Mutating a minibinder against a YHS domain protein

The target is a YHS domain-containing (seleno)protein from Geothrix, possibly a single domain of it.

Target sequence: MSRKIPTILFALGLITTGLLAHTATAMTPSARTMNLLGPNVGVEGYDPVSYWSEGGSKPMQGTIKLTYNHAGVNYRFVNEKNLETFKMSPERFLPQYGGYCAWAIGAINQRVDVNPNHYVIRDGKLYLFFSDANIVTHDFWKKDTVALIEKGDAAYGKLLAE

Starting binder, 74 residues: MEELSRSEIQRILREMAEIIENVENGSILIFRAYHILVEDGSPSKAREVLEQKLSPEKAEKMLDLLRELVEASQ

The predicted pose of the binder on its target:
């Protein structure tokens, strides 16, 4: 049984499909590094472009009807213009730390969910923050921003390397 | 290993926020104490750092919260 393939394929001059390099890439987002709504929705379903001047500088929920998959994550958009803008440079519009709370990553090395309406853009990077009825972690983060970015970058870099 | 639940993390963040509400550089204080626990494994050193800016009662409460985070991440 195991000897049927090599001789016939070799004798018939068949090109093994293995030589054409099957670049079977399974890009599955990891919940360990990405803050996902349900199985694979990024940024809590908010339009990642809407945060930026190109998208009106006001975070807005996207619609499921305008969805684009990037690296295994489904992103939703308010309109086709934002969708097309995102497609040209996806990583430019995405929040730091996979969309986890920037304060929690920097201060206590924890992956904490966010309220997508609490954000800051600094030095061309988008940061999101946790909030509830009593606190908004942005209020603590902004008091020690440079240090918390440095610490958050280090902590998240370790998380990615694991 | 074991991860804290979403509601447990939210409780911890709320209690930490209350403790540092009027503390200058409170987030850095938390960071320093957290990493002493992780790297040195020394509650007494972490408490000492916390007490630079917190009352003994608040420092002990913060230490308990930080131990919850450290134990869950190991």
């Amino acid at each position: 049984m195991s000897r049927k393939i090599p001789t016939i394929l070799f004798a018939l001059g068949l090109i093994t499909t293995g030589l054409l390099a099957h670049t079977a890439t399974a890009m599955t987002p990891s919940a360990r590094t990405m803050n996902l709504l349900g199985p694979n929705v990024g940024v809590e379903g908010y339009d990642p472009v809407s945060y930026w001047s190109e998208g009106g500088s006001k975070p807005m929920q996207g619609t499921i009807k305008l969805t684009y998959n990037h690296a295994g994550v489904n992103y939703r958009f308010v309109n086709e213009k934002n969708l097309e803008t995102f497609k040209m440079s996806p990583e430019r519009f995405l929040p730091q730390y996979g969309g986890y709370c920037a304060w929690a990553i920097g201060a206590i090395n924890q992956r904490v969910d966010v309220n997508p309406n609490h954000y800051v853009i600094r030095d061309g990077k988008l940061y999101l923050f946790f909030s509830d009825a009593n606190i908004v972690t942005h209020d603590f983060w902004k008091k020690d921003t440079v240090a918390l970015i440095e610490k958050g970058d280090a902590a998240y870099g370790k998380l990615l390397a694991e | 290993m074991e991860e804290l639940s979403r509601s447990e993390i939210q409780r911890i963040l709320r209690e930490m926020a209350e403790i540092i509400e009027n503390v200058e550089n409170g987030s850095i204080l938390i960071f320093r104490a957290y990493h002493i626990l992780v790297e040195d494994g020394s509650p007494s050193k972490a408490r000492e750092v916390l007490e630079q800016k917190l009352s003994p009662e608040k420092a002990e409460k913060m230490l308990d919260l930080l131990r919850e985070l450290v134990e869950a991440s190991q």

Every structure and every change in binding described here is a prediction, not a measurement.

1. Q: Would G26H make a stronger or a weaker binder than its parent, here the starting design? A: Weaker, the prediction says. The binder's G26, early in helix 2, only grazes target D144. The histidine variant has no reliable pose, perhaps because this spot leaves little room for a ring. The parent stays.

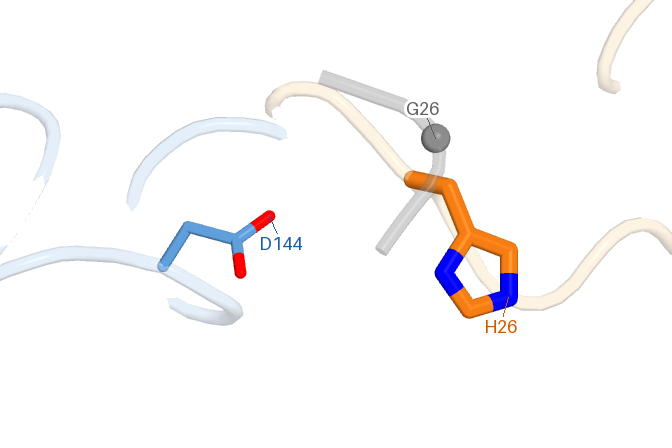
G26H beside target D144, with the old side chain in gray, the new one in orange and target residues in blue. Throughout, dashed lines are the polar contacts of just the one model drawn; a bond that most other predictions lack is treated as absent in the text.

2. Q: Does A17P weaken binding or strengthen it? A: It is predicted to weaken it greatly. In helix 1, A17 rests against target I135 and F140. Proline cannot donate the backbone hydrogen bond a helix needs, which may be why no convincing complex emerges. Alanine remains.

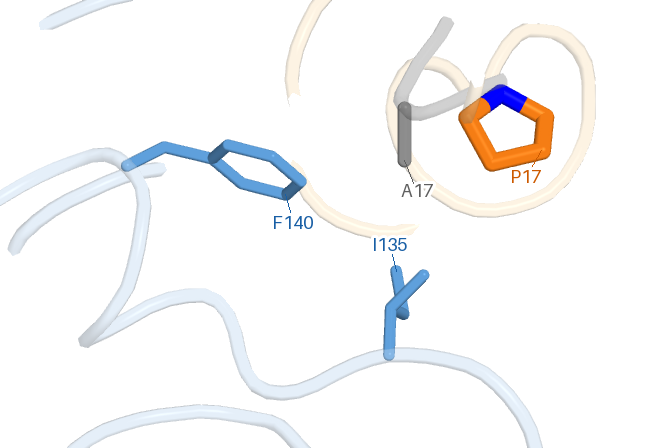
A17P, laid onto the parent's pose, near target I135 and F140.

3. Q: What's the likely effect of N25G? A: Likely a gain in binding. N25, in the loop between helices 1 and 2, hydrogen-bonds to target D144, whereas glycine hardly reaches it. Losing a bond does not explain a gain, though glycine may let the loop turn with less strain. This variant becomes the parent.

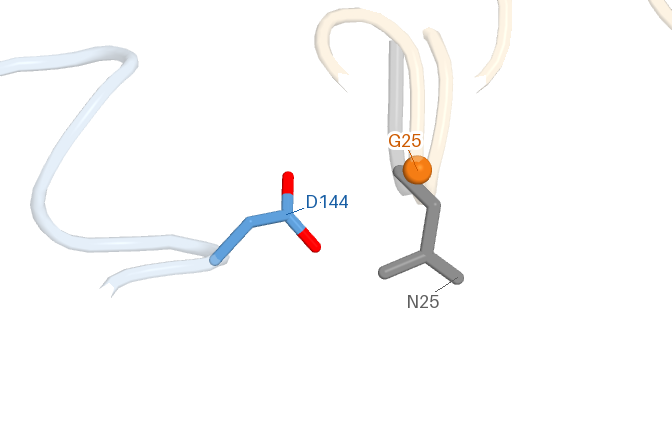
N25G next to target D144.

4. Q: Does M16Q push affinity up or down? A: Down, as modelled. M16 in helix 1 lies against target I108, while glutamine only brushes I108 and W103. A polar amide is probably a poorer partner than methionine for these nonpolar side chains. The mutation is dropped.

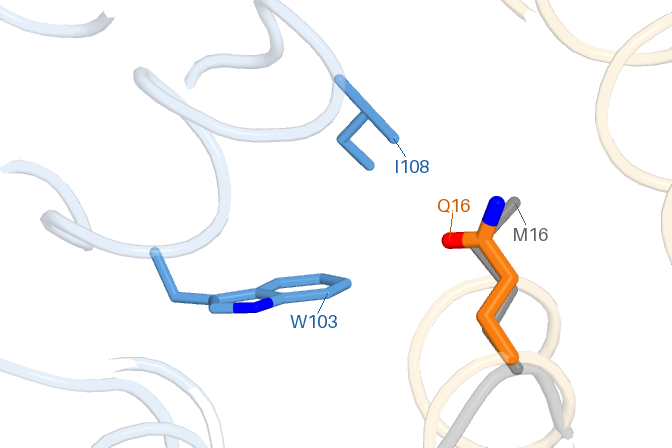
M16Q with target W103 and I108.

5. Q: Would L13K be a stronger or a weaker candidate? A: Far weaker, by prediction. L13 in helix 1 sits among target W103, V112 and F130, and with lysine the binder finds no dependable pose. Burying a charge in so oily a patch is presumably costly. The parent is unchanged.

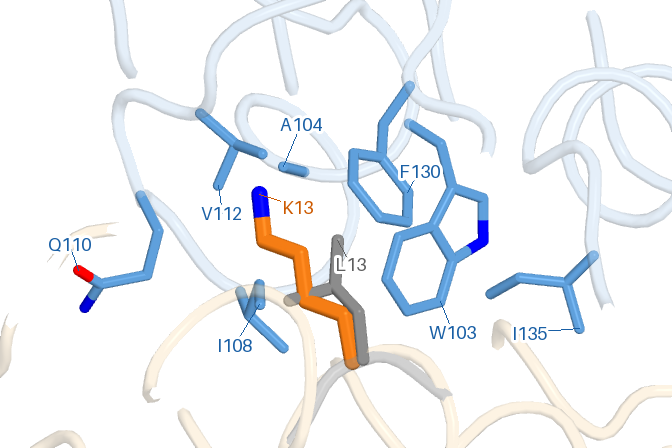
L13K, laid onto the parent's pose, amid target residues including W103, V112 and F130.

6. Q: Does S27G weaken binding, or help it? A: It is expected to weaken it sharply. S27 in helix 2 hydrogen-bonds to target W103 and fits against both W103 and L148. Glycine removes the hydroxyl and may loosen the helix, either of which could account for the uncertain pose. Serine stays.

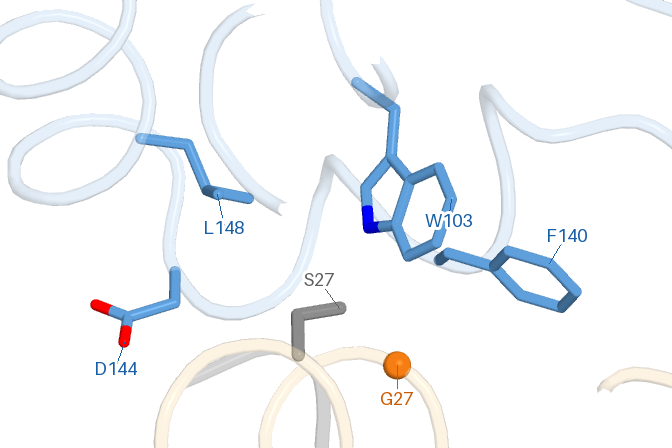
S27G near target W103, F140, D144 and L148.

7. Q: What is L69Y likely to do? A: Likely cause a large loss in binding. L69 reaches from helix 4 to target I108 and Q110. The tyrosine variant cannot be placed reliably, suggesting that a long, rigid ring fits badly here. Leucine is retained.

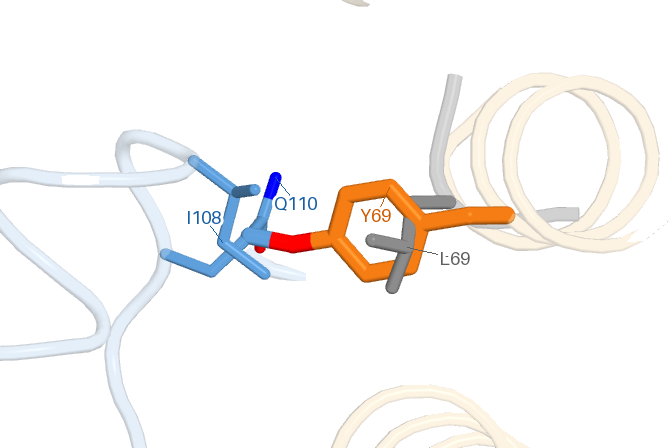
L69Y facing target I108 and Q110.

8. Q: In your opinion, does F31L move affinity up or down? A: Well down, in the prediction. F31 in helix 2 meets target A107 and K151. Leucine touches both too, but binder I28 loses contact with K151. That hardly explains so large a drop; the shorter, branched side chain may fill the space less well. F31 stays.

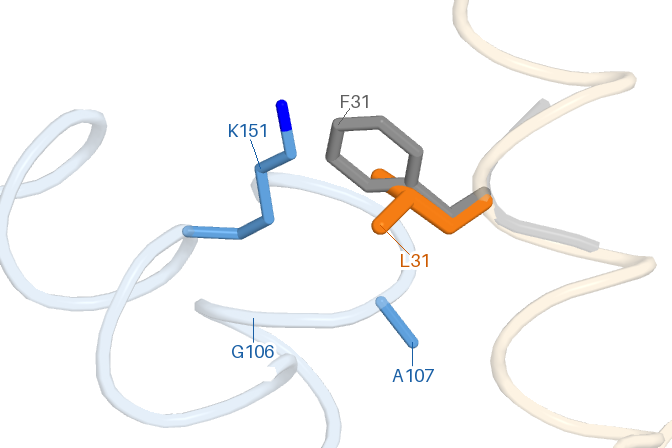
F31L with target G106, A107 and K151.

9. Q: Is L13I a stronger or a weaker candidate for binding? A: Much stronger, as computed. Isoleucine keeps leucine's contacts with target W103, V112 and F130 and adds I108. The two side chains are equal in size and both nonpolar, so branching nearer the backbone seems to suit this patch. The variant is the new parent, carrying N25G + L13I.

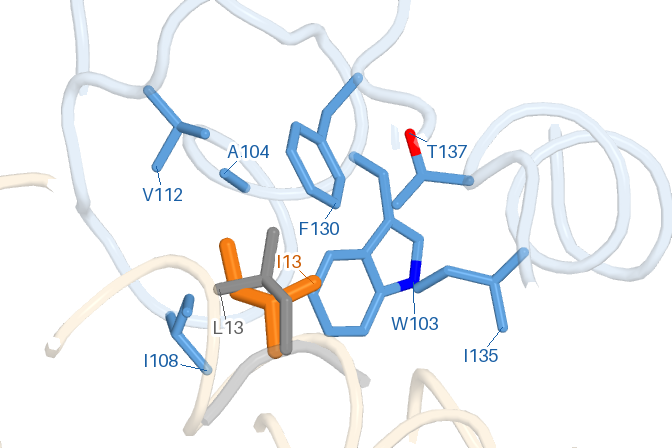
L13I among target residues including W103, I108, V112 and F130.

10. Q: Does M16W weaken binding or improve it? A: It weakens predicted binding considerably. Tryptophan adds target W103 to methionine's contact with I108, but its neighbors pay. Binder I13 trades target I108 for I135, and binder I30 loses W103. The bulky ring seems to disturb the packing around it, and it is not kept.

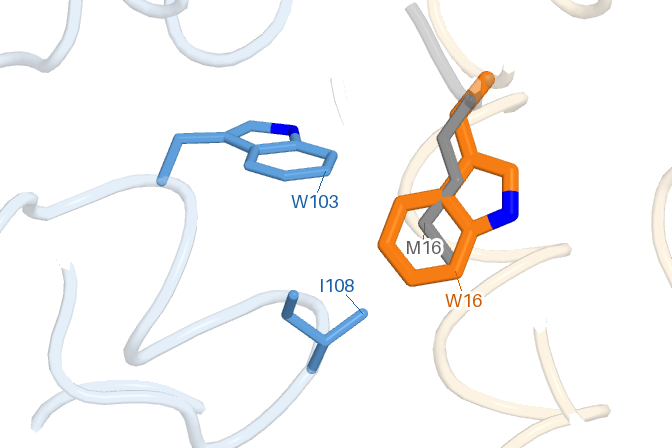
M16W against target W103 and I108.

11. Q: What's the likely effect of F31M? A: Likely no real change in binding. Methionine preserves the contacts with target A107 and K151, although binder R6, E21 and I28 lose contacts with target D113, K143 and L148, respectively. Its long, flexible chain may stand in for the ring better than leucine does. With no gain, the parent stands.

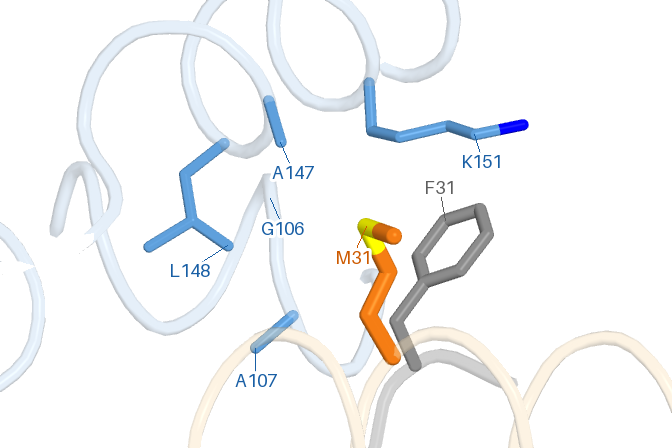
F31M near target A107, L148 and K151.

12. Q: Would you say A17L pushes affinity up or down? A: Up, the prediction indicates. Leucine holds on to alanine's partners, target I135 and F140, and extends to W103 and T137, apparently filling spare nonpolar space. Elsewhere, binder Y34 gains a hydrogen bond to the backbone of target I108, while binder R6 packs less closely with target D113. The parent now carries N25G + L13I + A17L.

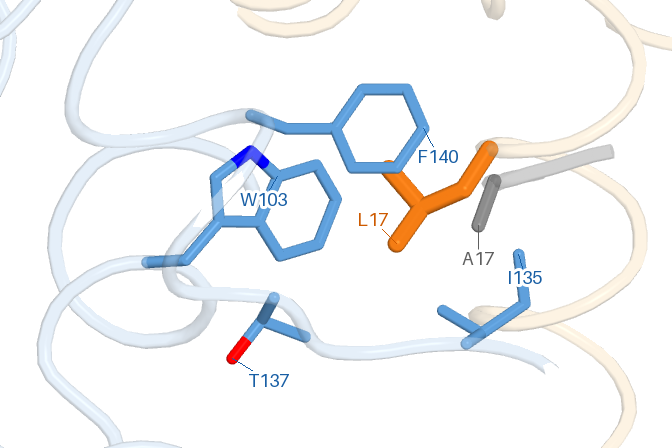
A17L with target W103, I135, T137 and F140.

13. Q: Would L17N bind more strongly or more weakly? A: Far more weakly, as modelled. Asparagine still touches target W103, I135 and F140 but not T137. Binder Y34 loses its new hydrogen bond, though binder R14 picks up target N134. Since asparagine is close to leucine in size, polarity is the likely problem. Leucine stays.

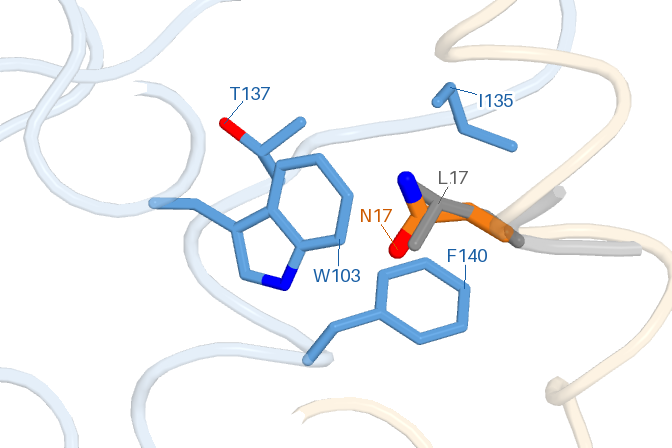
L17N surrounded by target W103, I135, T137 and F140.

14. Q: Does L17K weaken binding or strengthen it? A: A steep weakening is predicted. Of leucine's four target partners, lysine keeps only I135 and F140. Binder I20, I30 and F31 also lose target F140, W103 and A107, respectively, while R6 regains its packing with target D113. A charge here seems to unsettle both helices, so the parent holds.

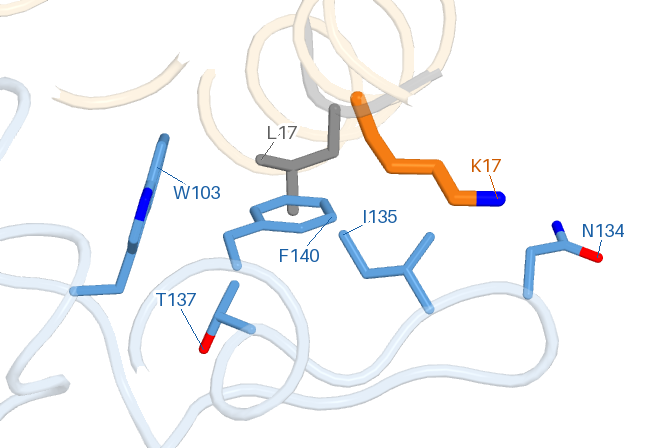
L17K near target W103, N134, I135, T137 and F140.

15. Q: What is I30W likely to do to binding? A: Likely reduce it greatly. I30 in helix 2 leans on target W103, and the tryptophan variant yields no trustworthy pose. With several binder side chains already around W103, there is probably no room for a double ring. Isoleucine is kept.

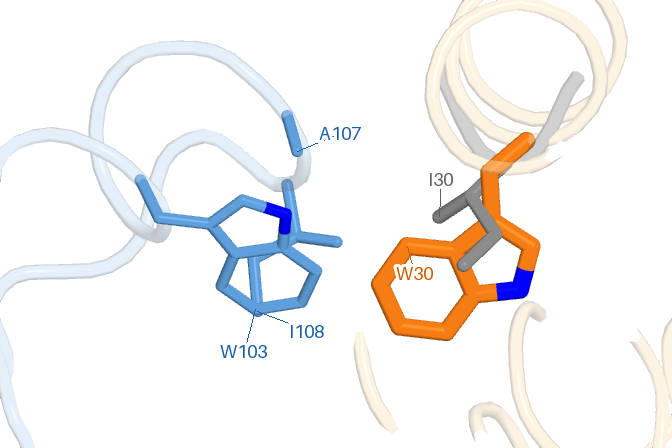
I30W beside target W103, A107 and I108.

16. Q: Does I9Q send affinity up or down? A: Neither direction, by prediction. I9 in helix 1 just skims target Q110 and V112. Glutamine instead hydrogen-bonds to the backbone of target R111, and binder R6 again packs against target D113. At this apparently peripheral site, the new bond may merely replace one to water. The mutation is not adopted.

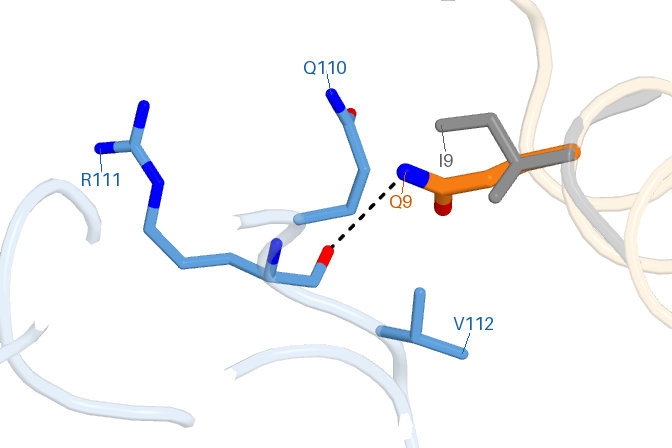
I9Q, with the parent laid onto the new pose, near target Q110, R111 and V112.

17. Q: Would I28R be a stronger or a weaker candidate? A: Weaker, the modelling suggests. I28 in helix 2 spans target D144, A147, L148 and K151. Arginine forms a salt bridge with D144 and keeps A147, but gives up L148 and K151. The charge pair seems not to repay the lost packing, and I28 remains.

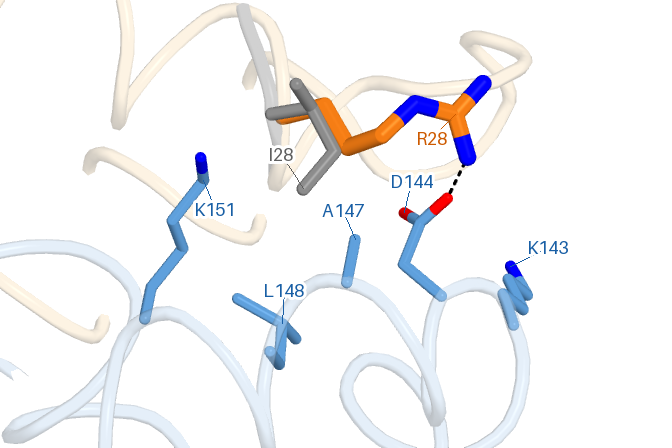
I28R with target D144, A147, L148 and K151.

18. Q: With L17 now in the parent, does M16W weaken binding or improve it? A: It is again predicted to weaken it greatly. Methionine now makes only glancing contact with target W103 and I108. Tryptophan presses against both, but binder I13 loses target F130, once more suggesting that bulk at 16 disturbs position 13. The parent stays.

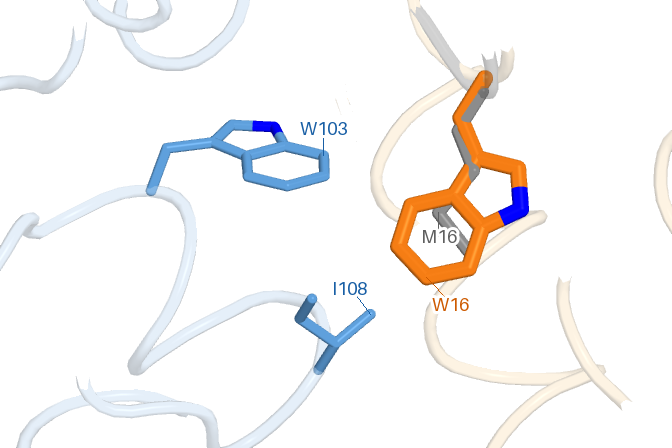
M16W in the parent carrying L17, beside target W103 and I108.

The best design is the one from round 12, N25G + L13I + A17L. It is predicted to bind far better than the starting design, and its interface is modelled with confidence.

Final sequence: MEELSRSEIQRIIREMLEIIENVEGGSILIFRAYHILVEDGSPSKAREVLEQKLSPEKAEKMLDLLRELVEASQ

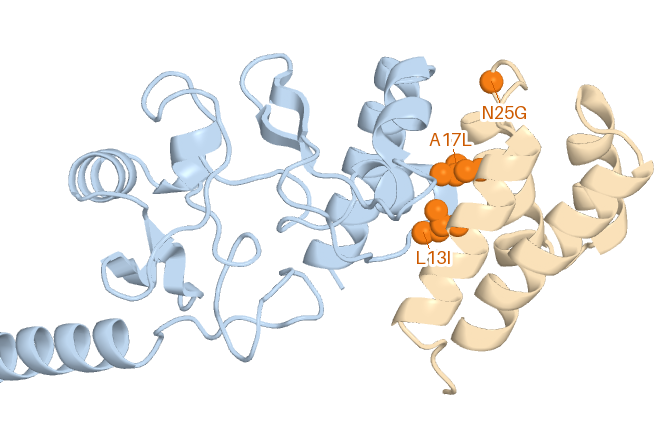
The final complex, with the target in pale blue, the binder in pale orange and the side chains that differ from the start as orange spheres.

What does this target want? The predictions favor well-fitted nonpolar side chains around its W103. On binder helix 1, that means isoleucine at 13, leucine at 17 and methionine at 16, with I20 covering target F140. On helix 2, they favor S27 for its hydrogen bond to W103, isoleucine at 28 and 30, and phenylalanine or methionine at 31. L69 contributes from helix 4, and glycine is preferred at 25 and 26, while 9 tolerates glutamine. Binder R6 and R14 form salt bridges with target D113 and D132, and Y34 bonds to the backbone of target I108, though no round mutates these three.

The predictions argue against charge at 13 or 17, polar amides at 16 or 17, proline at 17, glycine at 27, leucine at 31, and large rings at 16, 26, 30 or 69. They also warn against trading the snug fit at 28 for a salt bridge.